Mutating a minibinder against the ADP-ribose glycohydrolase AF_1521

The binder covered a surface of AF_1521 made mostly of loops, several rich in glycine, with helices along its edges. The binder itself was a 63-residue pair of helices joined by a loop.

Target sequence: MEVLFEAKVGDITLKLAQGDITQYPAKAIVNAANKRLEHGGGVAYAIAKACAGDAGLYTEISKKAMREQFGRDYIDHGEVVVTPAMNLEERGIKYVFHTVGPICSGMWSEELKEKLYKAFLGPLEKAEEMGVESIAFPAVSAGIYGCDLEKVVETFLEAVKNFKGSAVKEVALVIYDRKSAEVALKVFERSL

Starting binder: MKLTKEEKDKIMDKMEKLIFKEEKKFNAKYAGSDDYLAYFPSFAKKIQKKIRKRFKKFWELLN

All structures and binding outcomes here were computed, and none was measured. Each mutant was built on the running best, initially the starting binder, and compared with it. Mutations always refer to the binder, and target residues are marked as such.

1. A31G+I47D changed loop residue A31, which touched target Y45 and hydrogen-bonded through its backbone to target K49, and second-helix I47, which lay against target I144. With both in place, predicted binding was far worse than for the running best. No reliable pose emerged. A charge beside a hydrophobic side chain, or a floppier loop, could have been responsible.

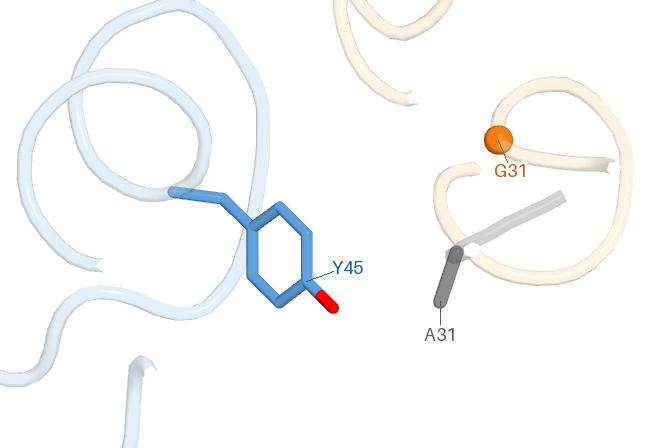
A31G near target Y45, with the old side chain gray, the new one orange and target residues blue. In every panel, a dashed line is a polar contact in that particular model; the text goes by what most predictions agree on, which may be fewer bonds.

2. R52N+N63Y replaced R52, which rested on target S105, and terminal N63, which grazed target M107. The predicted verdict was essentially no change. N52 hydrogen-bonded to the backbone of target S105, while Y63 bonded to that of target I103 and lay against target M107 and L112. Losses elsewhere, at binder L37 and W59, may have offset these additions.

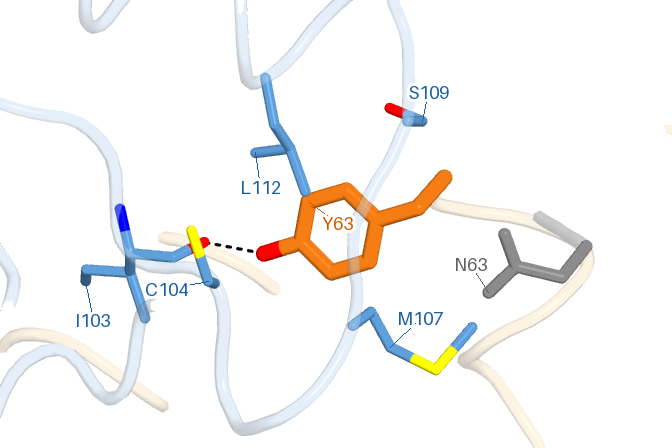
N63Y near target I103, M107 and L112, with the old binder laid onto the new pose.

3. L37F+R52K altered L37, seated against target G42, V43, A46 and Y176, and R52, beside target S105. The variant was dropped, with weaker predicted binding. F37 kept leucine's partners, but K52 only brushed the target. Binder E16 lost its salt bridge to target K35, and A31 its bond to target K49, suggesting a small shift in seating.

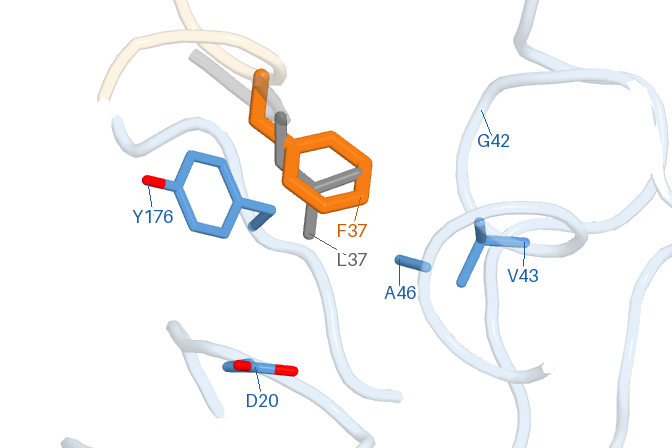
L37F among target G42, V43, A46 and Y176.

4. L37F+I51V paired the same mutation of L37 with shortening of I51, which scarcely reached target S105. The target was predicted to be engaged less well. F37 lost target V43, V51 remained marginal, and the same links to target K35 and K49 disappeared. The repetition suggested that the larger ring fitted poorly in this background, though it was not tested alone.

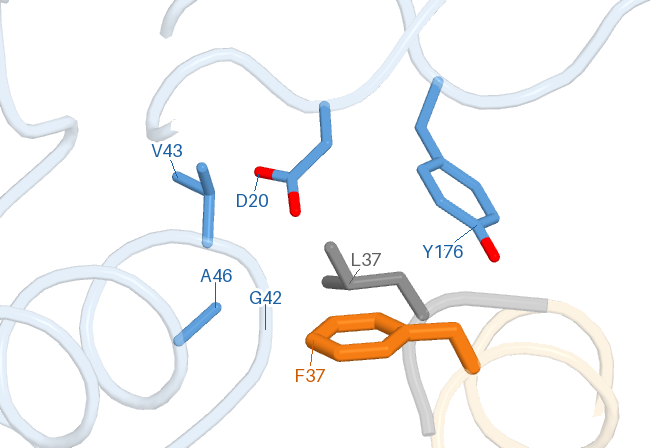
L37F beside target V43, A46 and Y176.

5. Q48I+W59F changed second-helix Q48, against target I144 and G146, and W59, against target C104, S105 and M107. The predicted verdict was improvement, and this became the running best. I48 lay on target S105 and G146, F59 kept target S105 and M107, and binder R52 gained a hydrogen bond to the target S105 backbone. Compact hydrophobic side chains may have let the helix settle against this loop, but neither mutation could be credited separately.

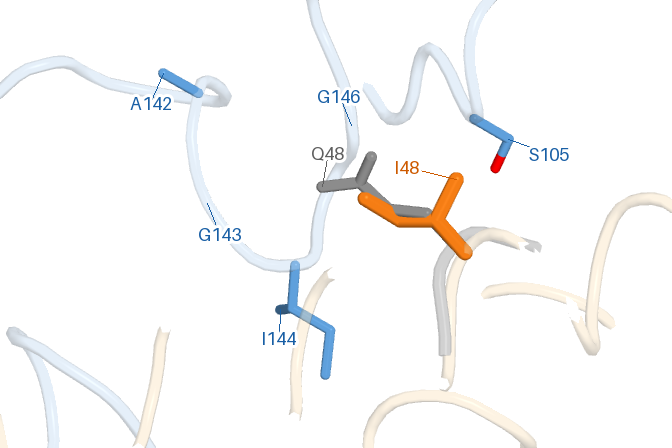
Q48I near target S105, I144 and G146.

6. I19V+E23D+G32A+I48T altered I19, on target I103, I144 and Y145; E23, on target G40, G41 and I144; G32, just reaching target K49; and I48, on target S105 and G146. The variant was dropped, with much weaker predicted binding. V19 lost target I103, T48 lost target G146, A32 made no lasting contact, and binder F20 and N27 lost their links to target G40. D23 kept its partners. Shortening several interface side chains together probably loosened the fit.

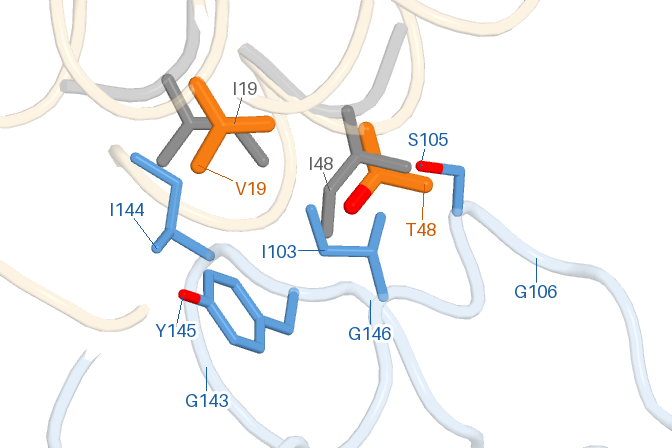
I48T and I19V near target I103, S105, I144, Y145 and G146.

7. I47M+I51F replaced second-helix isoleucines, I47 against target I144 and I51 just touching target S105. With these in place, modelled binding was far worse. M47 still met target I144, while F51 had no stable partner. The contacts did little to explain so large a decline, though altered packing between the binder's helices was possible.

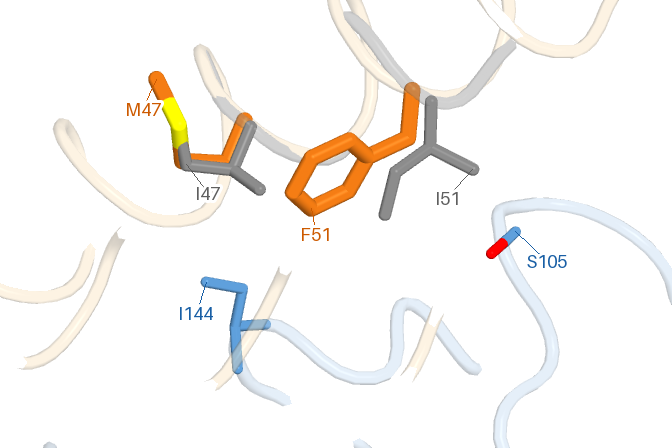
I47M and I51F beside target S105 and I144.

8. F40Y+N63D added a hydroxyl to F40, which covered target G41, G42 and I144, and a charge to N63, which had no lasting contact. The predicted verdict was impairment. Y40 kept the same partners, D63 stayed free, and binder L37 lost target V43. These small differences left the cause unclear.

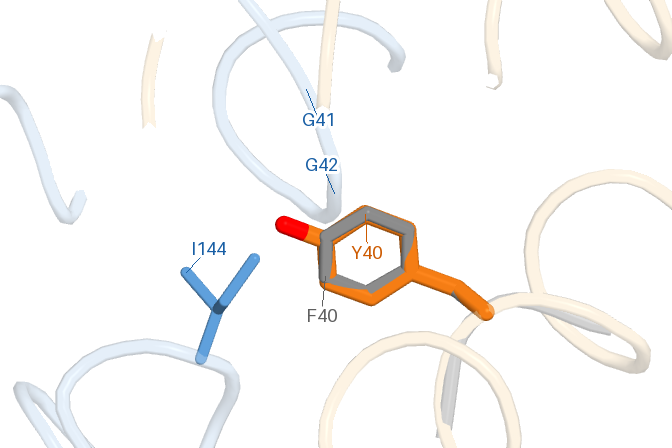
F40Y against target G41, G42 and I144.

9. E16K+E23K+A31Y+F59L changed E16, salt-bridged to target K35 and R36; E23, on target G40, G41 and I144; A31, on target Y45; and F59, on target S105 and M107. The variant was dropped, with far poorer predicted binding. It had no dependable pose. Lysine facing the positive target K35 and R36 was a plausible cause, but any of the mutations could have contributed.

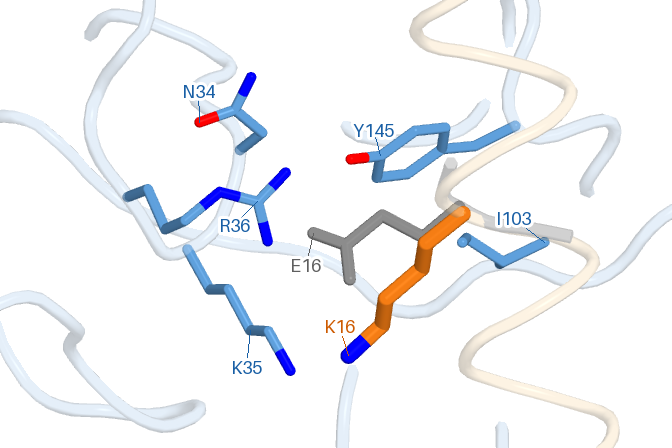
E16K near target K35 and R36, with the variant laid onto the earlier design's pose.

10. M12E+L37F+F40Y+R52L altered first-helix M12, on target I103; L37, on target G42, V43, A46 and Y176; F40, on target G41, G42 and I144; and R52, bonded to the target S105 backbone. The target was predicted to be engaged better, making this the running best. E12 formed salt bridges with target K35 and K115 and a hydrogen bond with target H77. Y40 bonded to the target G42 backbone, L52 met target M107, and F37 only grazed target Y176. Binder K5 and K8 paired with target D76 and E111, while E16 gave up its salt bridges. The new charge network was a likely contributor. L37F and F40Y had both appeared in poorer mutants, so they either depended on context or were carried by the others.

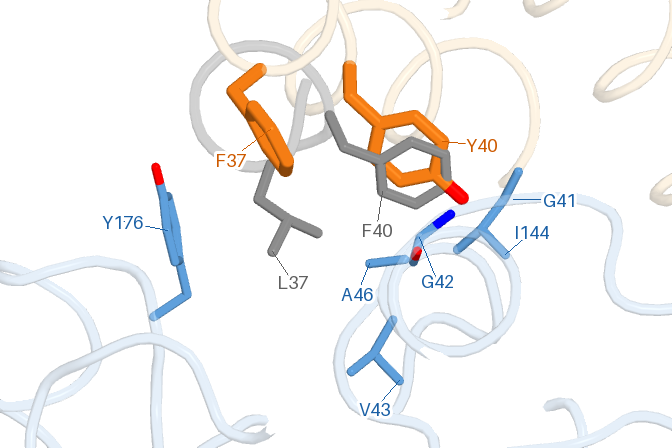
L37F and F40Y near target G41, G42, V43, I144 and Y176.

11. M15R+F43I replaced M15, resting on target I103, and F43, resting on target I144. The predicted verdict was severe impairment. R15 added hydrogen bonds to target S105 and the target I103 backbone, but I43 lost touch with the target and binder K5 lost target D76. The new bonds probably could not repay the loss of aromatic packing and the cost of partly burying a charge.

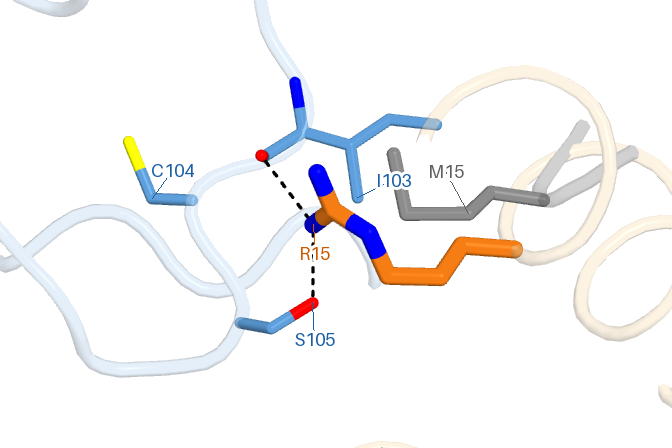
M15R beside target I103, C104 and S105.

12. K5L+L62F changed residues near both ends: K5, salt-bridged to target D76, and L62, against target E111 and L112. The variant was dropped, with weaker predicted binding. F62 found no new partners and L5 had none, so the lost charge pair was the simplest explanation.

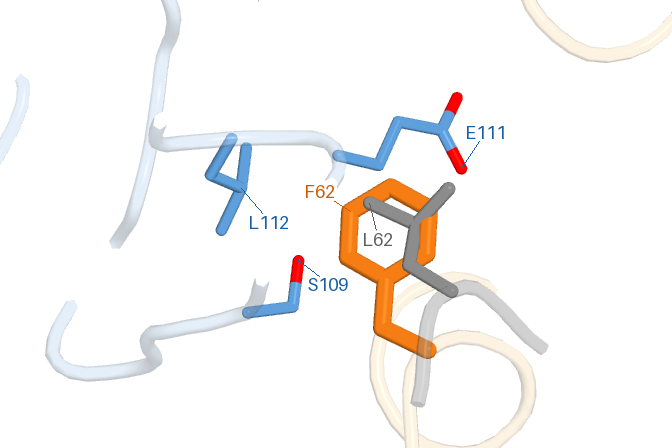
L62F near target S109, E111 and L112.

13. Y39R+I51V altered Y39, which had no steady partner, and I51, which now lay against target S105. The target was predicted to be engaged about as well as by the running best, which was retained. R39 stayed clear of the target and V51 kept its contact, suggesting that both positions tolerated these changes.

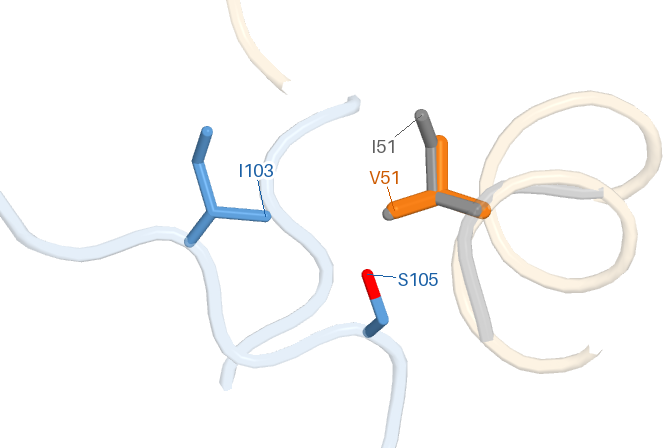
I51V near target I103 and S105.

14. K8S+E16A+E23S+I48L replaced K8, paired with target E111; E16, bonded to the target K35 backbone; E23, bonded to the target G41 backbone; and I48, on target S105, I144 and G146. The predicted verdict was a large impairment. S8 hydrogen-bonded to target K115, but A16 and S23 merely skimmed the surface, L48 kept only target G146, and binder Y40 lost its bond to target G42. The short side chains probably could not reach the loops, and leucine seemed a poor match for isoleucine's shape.

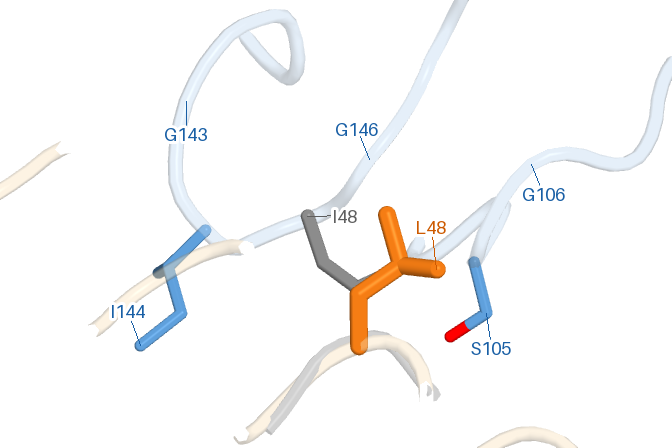
I48L near target S105, I144 and G146.

15. P41A+N63D changed second-helix P41, which had no lasting contact, and N63, which brushed target M107, W108 and S109. The variant was a keeper, with better predicted binding, and became the running best. Neither new residue made substantial contact. Binder F37 gained target V43, while Y40 lost its bond to target G42. Replacing proline may have steadied the helix, since alanine restores a backbone hydrogen-bond donor, but the contacts did not settle the cause.

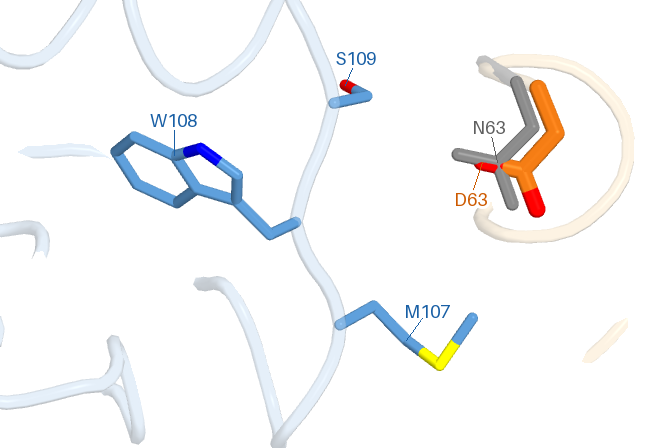
N63D near target M107, W108 and S109.

16. E12Y+Y36H altered E12, linked to target K35, H77 and K115, and Y36, which lay on target Y45 and bonded to the target G42 backbone. With both in place, predicted binding was worse. Y12 spread over target K35, H77, P102 and I103 and bonded to the target G101 backbone, but lacked glutamate's salt bridges. H36 lost contact, and binder F37 left target G42 and V43. Either the missing charge or the missing tyrosine could have been responsible.

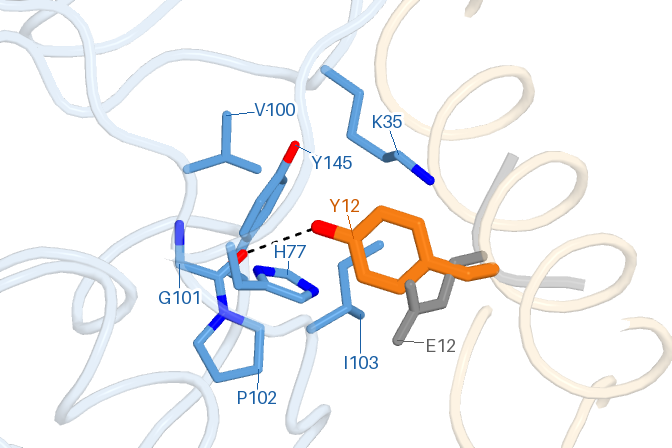
E12Y among target K35, H77, P102 and I103.

17. E12Q+A44Y neutralized E12, between target K35 and K115, and enlarged A44, on target I144. The predicted verdict was impairment. Q12 turned to target I103, Y44 touched target G143 and I144, and binder K5 and E23 lost their links to target D76 and G41. Losing the charge probably mattered, although the bulky tyrosine may also have shifted the binder.

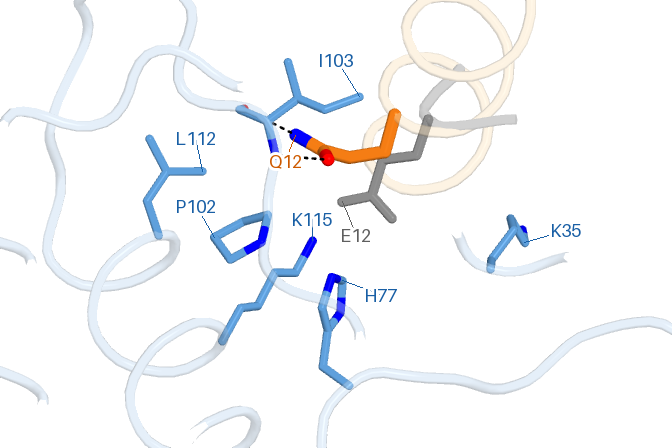
E12Q near target K35, I103 and K115.

18. E12R+L62A reversed the charge of E12, paired with target K35 and K115, and trimmed L62, on target L112. The variant was dropped, with much weaker predicted binding. R12 formed a salt bridge with target E111 but sat near the positive target K115, and A62 lost contact. Repulsion and lost packing probably both contributed. Every replacement of E12 had accompanied a decline, though always alongside another mutation.

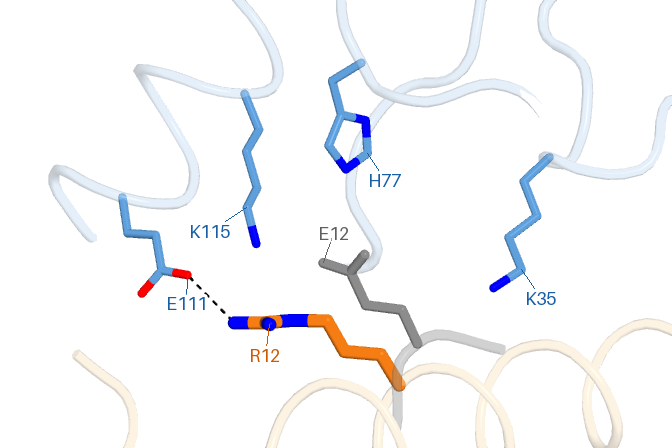
E12R near target K35, E111 and K115.

The overall best was mutant 15, carrying M12E+L37F+F40Y+P41A+Q48I+R52L+W59F+N63D. It had a confidently modelled interface and was predicted to bind far better than the starting binder.

Final binder: MKLTKEEKDKIEDKMEKLIFKEEKKFNAKYAGSDDYFAYYASFAKKIIKKILKRFKKFFELLD

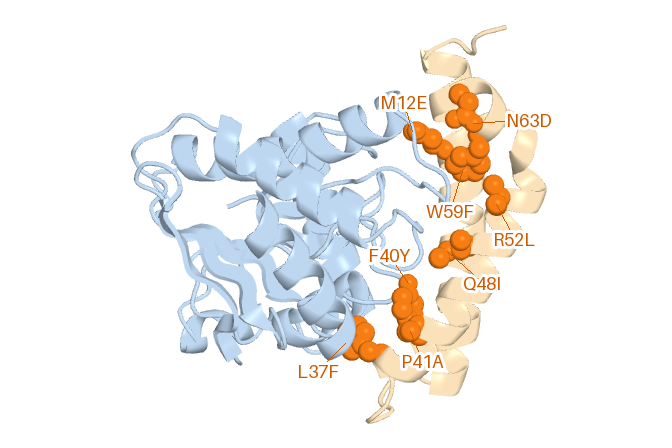
The final complex, with the target pale blue, the binder pale orange and side chains that differ from the start as orange spheres.

For this target, the predictions favored a hydrophobic center with matched charges alongside. Binder I19, Y40, F43, A44, I47 and I48 surrounded target I144, and M15 and I19 covered target I103. Hydrophobic L52, F59 and L62 extended the interface toward target M107 and L112, while Y36 and F37 covered the region around target G42, V43 and Y45. On the first helix, the favored arrangement was glutamate at 12 facing target K35 and K115, lysines at 5 and 8 facing target D76 and E111, and glutamates at 16 and 23, long enough to reach the target's backbone. Alanine at 41 was favored, possibly for helix stability.

Because mutations came in groups, the warnings were also inferences. The predictions argued against positive charge at binder positions 12, 15 or 16, against shortening the side chains that reached the target's loops, and against disturbing the packing around target I144. Extra hydrogen bonds or a larger ring did not by themselves guarantee better predicted binding.